# Designing a nanobody against a lipase helper protein

The target, a lipase helper protein from Limnohabitans sp. 2KL-1, or possibly one domain of it: MSALQANLPAQVKAELDAPRQVLLLQHKVEQLREQGASDDEIYRLRAQTVNPEAAARLAELDREEAAWKNRIAQYQVARQQILQSGDSAAQQQAALQQLQMRQFSAQERPRLTAYEGP

The starting nanobody: QVQLQESGGGLVQAGGSLRLSCKASGIPPGRRITTWYRQAPGKERELVALIILEDLGLTVDSVKGRFTISRDNVQNTVYLEMNNLKPEDTAVYYCNAFRLFSGTEYWGQGTQVTVSS

Predicted starting complex, target first:
């Protein structure tokens, strides 16, 4: 180890990189989910890296995202049934609008175009 | 599509203040990590600050106490308030957004901050 490396305080660099540790945490969480880690394991890692309050808030966002994915999957099935109905294009569009108003808030509806591809 | 637009850069004397803005579209305010980076001429891009959730802002030690990162959820805008600016803060400042669930990363075009002595 060179003298220059011995003179760099590791703890000072770690403290200067605190925001980087949060970014690395998010990447590690993605990897852990791919490996089948439990929600409890992810909570503990986030709580240790940031704090318990932030970990709880991030877990709520995870649950909201999972619920959103389920709602989108149901919407895509229902949309496909409307498009395959044999009704006119005007009737299909009206049915799609009614489906969207029933299942999504006005704030959520602009996000639906991202899921309406083939 | 996600788009980030920075603004608020400029020329300022040492000891002065600036507030940078990063307006986002296409990502809800609470579903991303927003990060400010800076790059001085001939140097590597370096992390300055980030905000996660509505209110958990973190800054690197070299700007701690001088820079504050915050968010306006109504305008979907993240701010970097820079006080007591020093010539070494001179750089192009870039906004970055990292989408929480997908991991997709987006960059703004940068805004110049120049601090004269």

The site is largely helical. It combines a hydrophobic patch (target Pro19, Val22, Leu23 and Leu58) with charged residues such as Glu30, Arg57, Glu64 and Glu65. Both chains are numbered sequentially, without an antibody scheme.

All structures and binding outcomes here are computed, not measured. Each round makes substitutions in the nanobody and compares the result with the template, the best design so far.

## The CDR2 and CDR3 contacts

Round 1. What does Asp55→Glu/Ser102→Arg do? Asp55 forms a salt bridge with target Arg57, and Ser102 grazes target Glu30.

Prediction: The pair is expected to hurt, and no reliable pose emerges. Both charges look suitable, so side-chain length may be the problem.

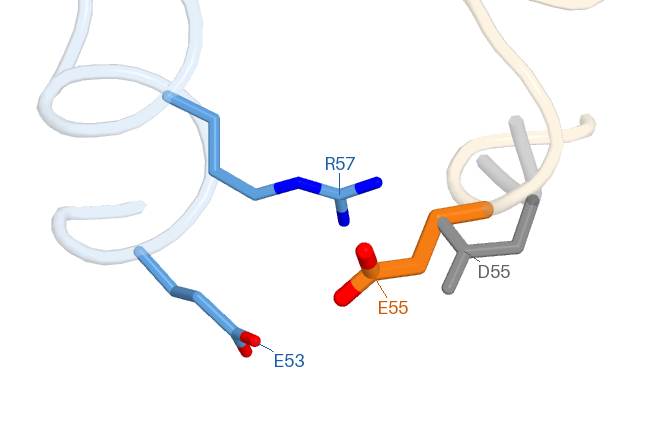
Asp55→Glu on the template's pose near target Glu53 and Arg57, with the old side chain gray, the new one orange and target residues blue. The close-ups each come from a single predicted structure, whose polar contacts are dashed; the discussion ignores those that don't recur across predictions.

Round 2. How does Leu58→Arg/Phe101→Glu fare? Binder Leu58 rests on target Pro19 and Val22, and Phe101 on target Asp62, Glu65 and Lys69.

Prediction: A large loss, with no trustworthy pose. The acidic neighbors may repel Glu101, though its effect is not isolated.

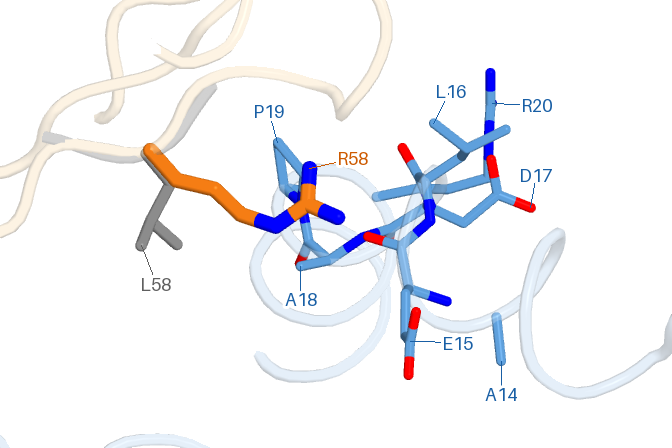
Leu58→Arg on the template's pose near target Ala18, Pro19 and Arg20.

Round 3. What about Ile33→Val/Phe98→Trp/Phe101→Val? Ile33 contacts target Leu23 and Gln26, Phe98 contacts Gln26 and His27, and Phe101 lies as before.

Prediction: This ranks worse. Trp98 meets target Leu23 and His27, but Val33 only brushes Gln26 and Val101 keeps just Glu65. Binder Gly103 also loses its backbone hydrogen bond to Glu30. The valines probably cover too little surface.

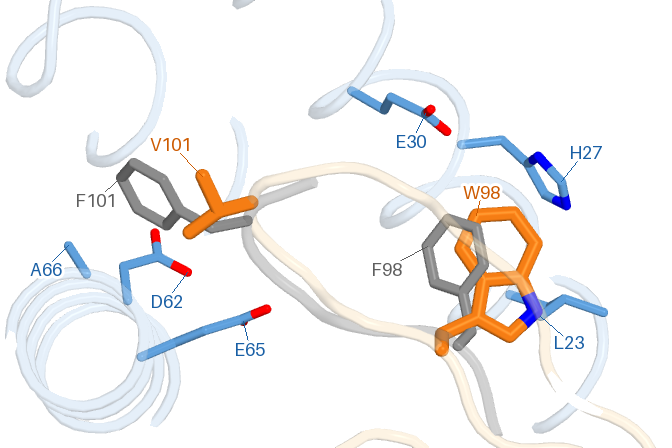
Phe98→Trp/Phe101→Val near target Leu23, His27 and Glu65, with the old binder laid onto the new pose.

Round 4. How does Leu50→Val/Leu53→Phe/Thr59→Val compare? Leu50 covers target Pro19, Val22 and Leu23, Leu53 covers Ala54, Arg57 and Leu58, and Thr59 skims Pro19.

Prediction: A weaker binder is expected. Val50 retains only target Pro19, Phe53 leaves Ala54, and Val59 stays peripheral. Binder Pro28 gains target Tyr115, but Ile52 loses target Leu58 and the Asp55 salt bridge breaks, suggesting that CDR2 sits less snugly.

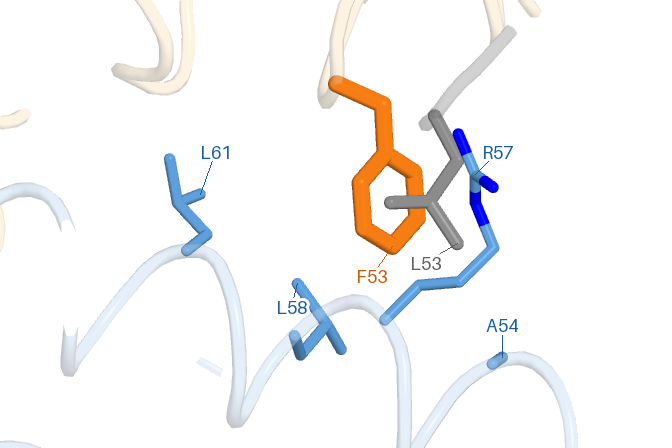
Leu53→Phe beside target Ala54, Arg57, Leu58 and Leu61.

Round 5. What follows from Gly30→Ser/Arg99→Gly/Ser102→Thr? Gly30 and Ser102 lightly touch target Leu61 and Glu30, respectively, while Arg99 has no lasting contact.

Prediction: The set is expected to help and becomes the template. The contacts do not explain why: the new residues touch no more than the old, and binder Leu100 loses packing on target Gln26 while Gly103 loses its bond to Glu30.

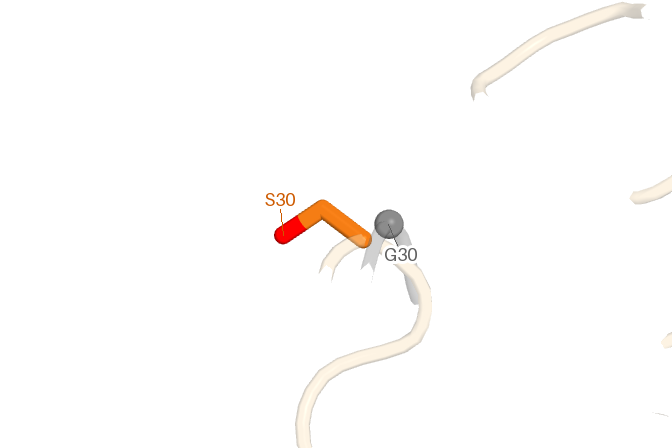
Gly30→Ser, with no target residue close enough to be drawn.

## The hydrophobic patch and its neighbors

Round 6. What happens with Leu50→Phe/Leu53→Tyr? These leucines lie on the target's Pro19–Leu23 and Ala54–Leu58 stretches, respectively.

Prediction: It ranks far worse, without a dependable pose. The rings may crowd surfaces that leucine fits closely.

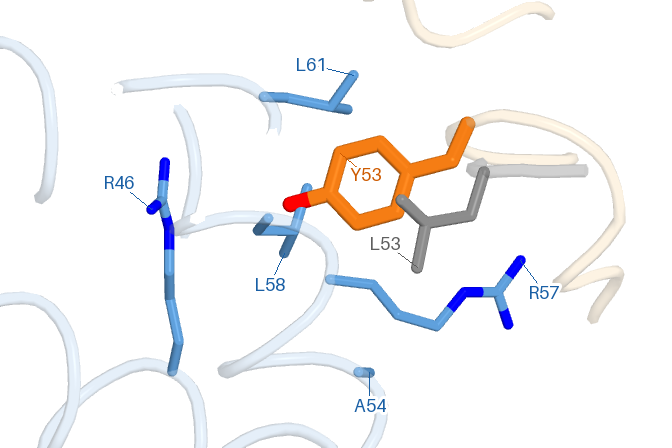
Leu53→Tyr on the template's pose near target Ala54, Arg57 and Leu58.

Round 7. And Leu53→Tyr/Leu56→Ser? Leu53 lies as before, while Leu56 just reaches target Val50 and Ala54.

Prediction: This is predicted to be very harmful, again leaving the pose uncertain. Tyr53 is the shared suspect, although it never appears alone.

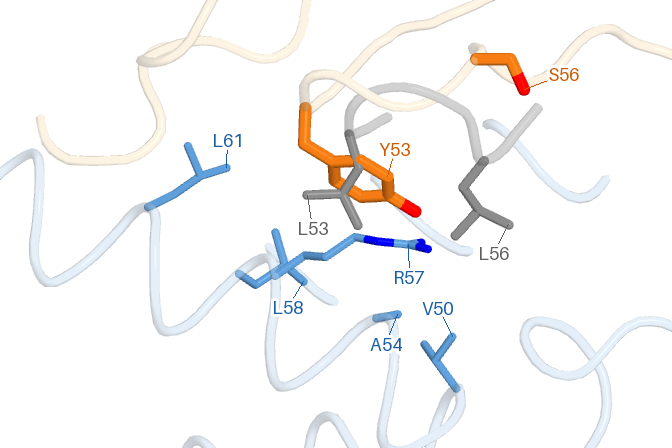
Leu53→Tyr/Leu56→Ser near target Val50, Ala54 and Arg57.

Round 8. What comes of Ile52→Leu/Phe98→Ile/Gly99→Arg? Ile52 sits against target Val22 and Leu58, Phe98 against Gln26, and Gly99 has no stable partner.

Prediction: A much weaker binder is expected, and no convincing pose forms. The starting design docks with Arg99, so altered shape at 52 or 98 seems the likelier cause.

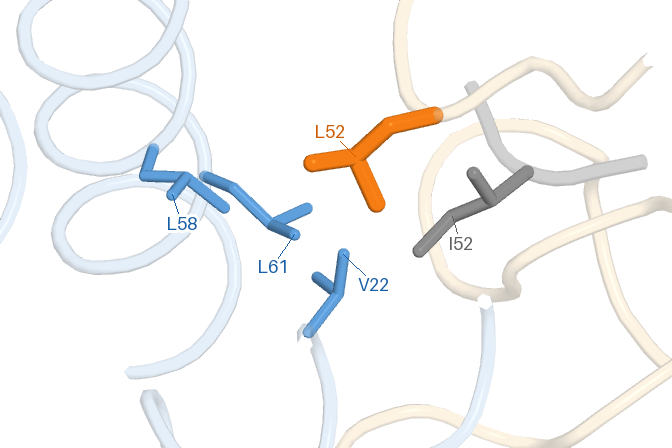
Ile52→Leu beside target Val22, Leu58 and Leu61.

## Across the three loops

Round 9. What does Arg31→Glu/Phe98→His do? Arg31 pairs with target Glu65 but lies near the like-charged Arg111. Phe98 rests on Gln26.

Prediction: The pair is predicted to be harmless but no better, so the template stays. The pose shifts, His98 hydrogen-bonds to target Glu30, and binder Gln1, Val2 and Gly26 engage target Ala114 and Tyr115. However, Glu31 lands near target Glu64 and Leu53 loses Ala54, so gains and losses may cancel.

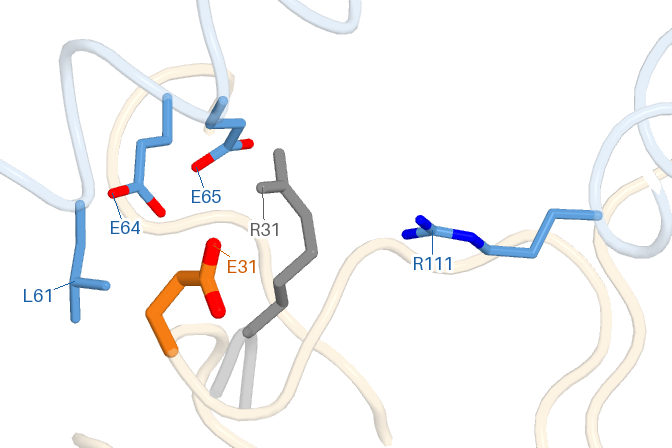
Arg31→Glu near target Glu64, Glu65 and Arg111.

Round 10. How about Ser30→Ala/Leu50→Arg/Phe101→Met? Ser30 brushes target Leu61, Leu50 covers Pro19, Val22 and Leu23, and Phe101 now contacts Leu61, Asp62 and Glu65.

Prediction: It ranks about level and is not kept. The pose is different: Arg50 bonds to the backbone of target Gln48, Met101 meets Glu41 and Arg44, and Ala30 has no steady partner. The tie therefore says little about their fit at the original site.

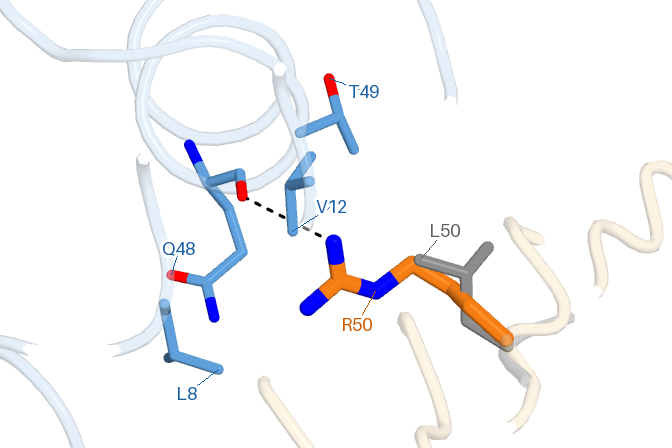
Leu50→Arg near target Gln48 and Thr49, with the old binder laid onto the new pose.

Round 11. What is the effect of Leu50→Ile/Leu53→Ile/Phe98→His? The leucines occupy their usual patches, and Phe98 touches target Gln26.

Prediction: A loss is predicted. Ile50 keeps its partners, His98 adds a hydrogen bond to target Glu30, and binder Pro28 and Leu100 gain contacts. Yet Ile53 holds only target Arg57, and framework Leu47 loses target Leu23. Thinner hydrophobic packing probably outweighs the additions.

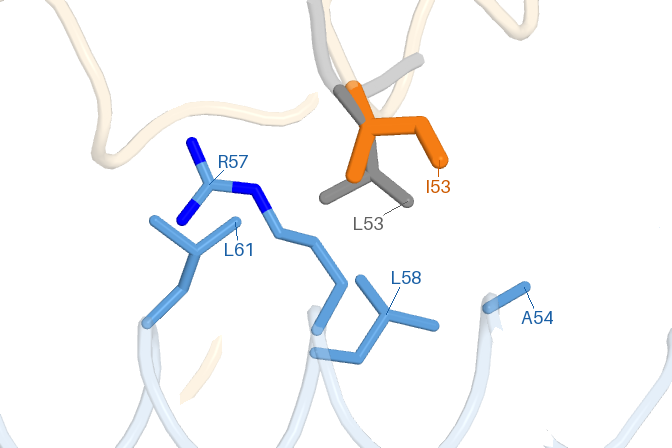
Leu53→Ile beside target Ala54, Arg57 and Leu58.

Round 12. Where does Arg31→Lys/Leu50→Phe/Phe101→Leu lead? Arg31 pairs with target Glu65, Leu50 covers the Pro19 patch, and Phe101 contacts Leu61, Asp62 and Glu65.

Prediction: It is expected to hurt greatly, with no credible pose. Phe50 recurs from round 6, which suggests a poor fit without proving it.

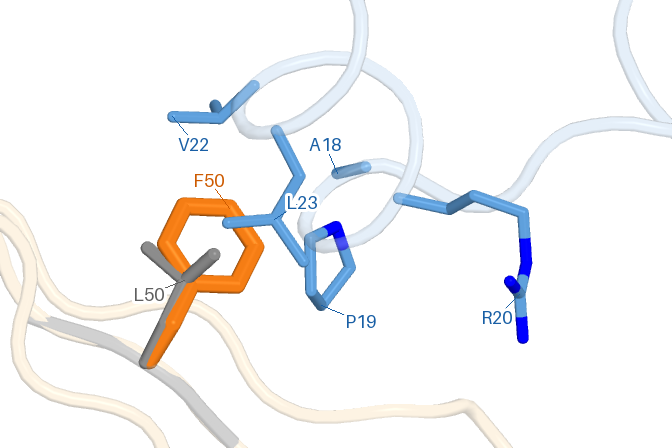
Leu50→Phe on the template's pose near target Pro19, Val22 and Leu23.

Round 13. What about Leu53→Trp/Phe101→Arg? Leu53 contacts target Ala54, Arg57 and Leu58, and Phe101 contacts Leu61, Asp62 and Glu65.

Prediction: This ranks far worse, and the pose is unresolved. Tryptophan may be too bulky, and arginine may not replace the ring's packing despite the nearby acids.

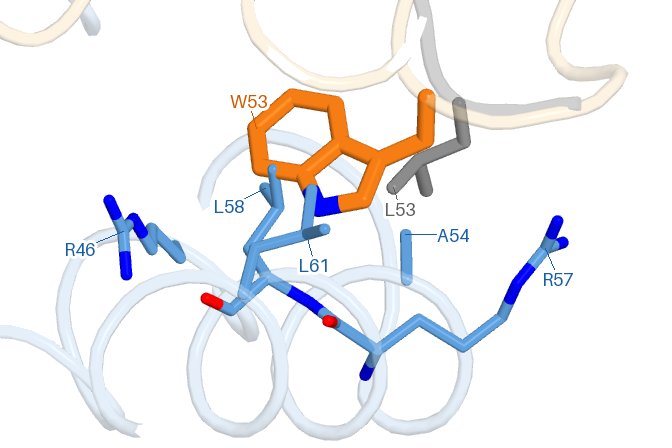
Leu53→Trp on the template's pose near target Ala54, Arg57 and Leu58.

Round 14. How does Arg31→Tyr/Glu54→Pro fare? Arg31 lies between target Glu65 and Arg111, and Glu54 grazes Arg57.

Prediction: A predicted gain, and the new template. Tyr31 settles against target Glu64, Glu65 and Trp68, Pro54 remains marginal, and the Ala114 and Tyr115 contacts of round 9 return. A neutral ring may suit these mixed charges, though proline could also help by stiffening CDR2.

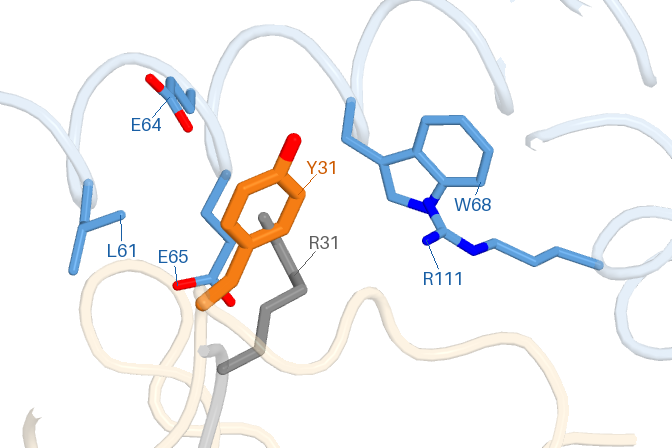
Arg31→Tyr beside target Glu64, Glu65, Trp68 and Arg111.

Round 15. What does Arg32→Phe/Phe98→Arg bring? Arg32 has no persistent contact, and Phe98 now lies on target Leu23 and Gln26.

Prediction: A stronger binder is expected, and it becomes the template. Arg98 forms a salt bridge with target Glu30, plausibly a firmer link than histidine offered. Phe32 makes no steady contact but could act indirectly.

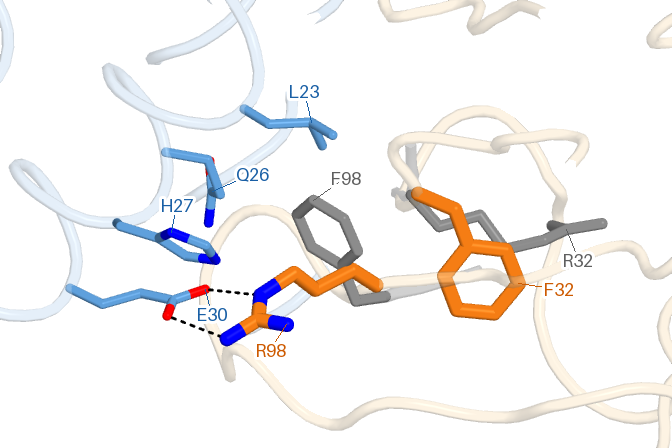
Arg32→Phe/Phe98→Arg with target Leu23, Gln26, His27 and Glu30.

Round 16. And Leu56→Tyr/Leu58→Arg? Leu56 skims target Val50, while binder Leu58 rests on Ala18 and Pro19.

Prediction: The ranking hardly moves, so the template stays. Tyr56 lies against target Val22 and Val50, and Arg58 keeps leucine's partners, probably through its aliphatic stem. This points toward Glu101 as the trouble in round 2, although the template has since changed.

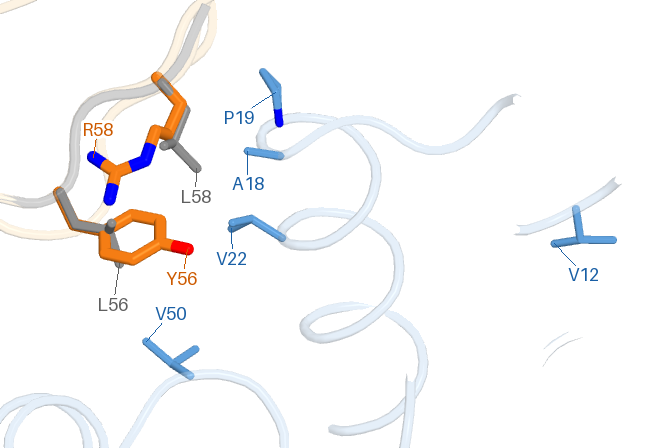
Leu56→Tyr/Leu58→Arg near target Ala18, Pro19, Val22 and Val50.

## What the target asks of a binder

The best design comes from round 15, carries the substitutions of rounds 5, 14 and 15, and ranks far better than the start, with a confidently predicted interface: QVQLQESGGGLVQAGGSLRLSCKASGIPPSYFITTWYRQAPGKERELVALIILPDLGLTVDSVKGRFTISRDNVQNTVYLEMNNLKPEDTAVYYCNARGLFTGTEYWGQGTQVTVSS

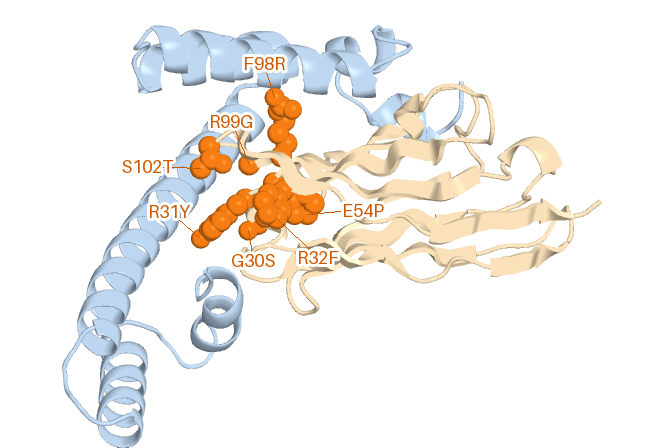
The final complex, with the target pale blue, the binder pale orange and side chains that differ from the start as orange spheres.

The predictions favor an aliphatic center. Binder Leu47, Leu50, Ile52 and Leu53 cover the surface formed by target Pro19, Val22, Leu23, Ala54 and Leu58, with Ile33 alongside on Gln26. Binder positions 56 and 58 appear more permissive.

Around that center, they favor Asp55 opposite target Arg57, Arg98 opposite Glu30, and a neutral aromatic at 31 against Glu64, Glu65 and Trp68. In CDR3, Leu100 packs on target Leu58 and Leu61, and Phe101 on Arg33, Asp62, Glu65 and Ala66. The backbone from binder Gly99 to Thr102 hydrogen-bonds to target Gln26, Arg33 and Glu65, while Gln1 and Gly26 secure the edge at Ala114 and Tyr115.

The predictions argue against aromatics or valine at 50, replacing Leu53, and small or charged residues at 101. Because every round combines substitutions, these preferences remain inferences about individual positions.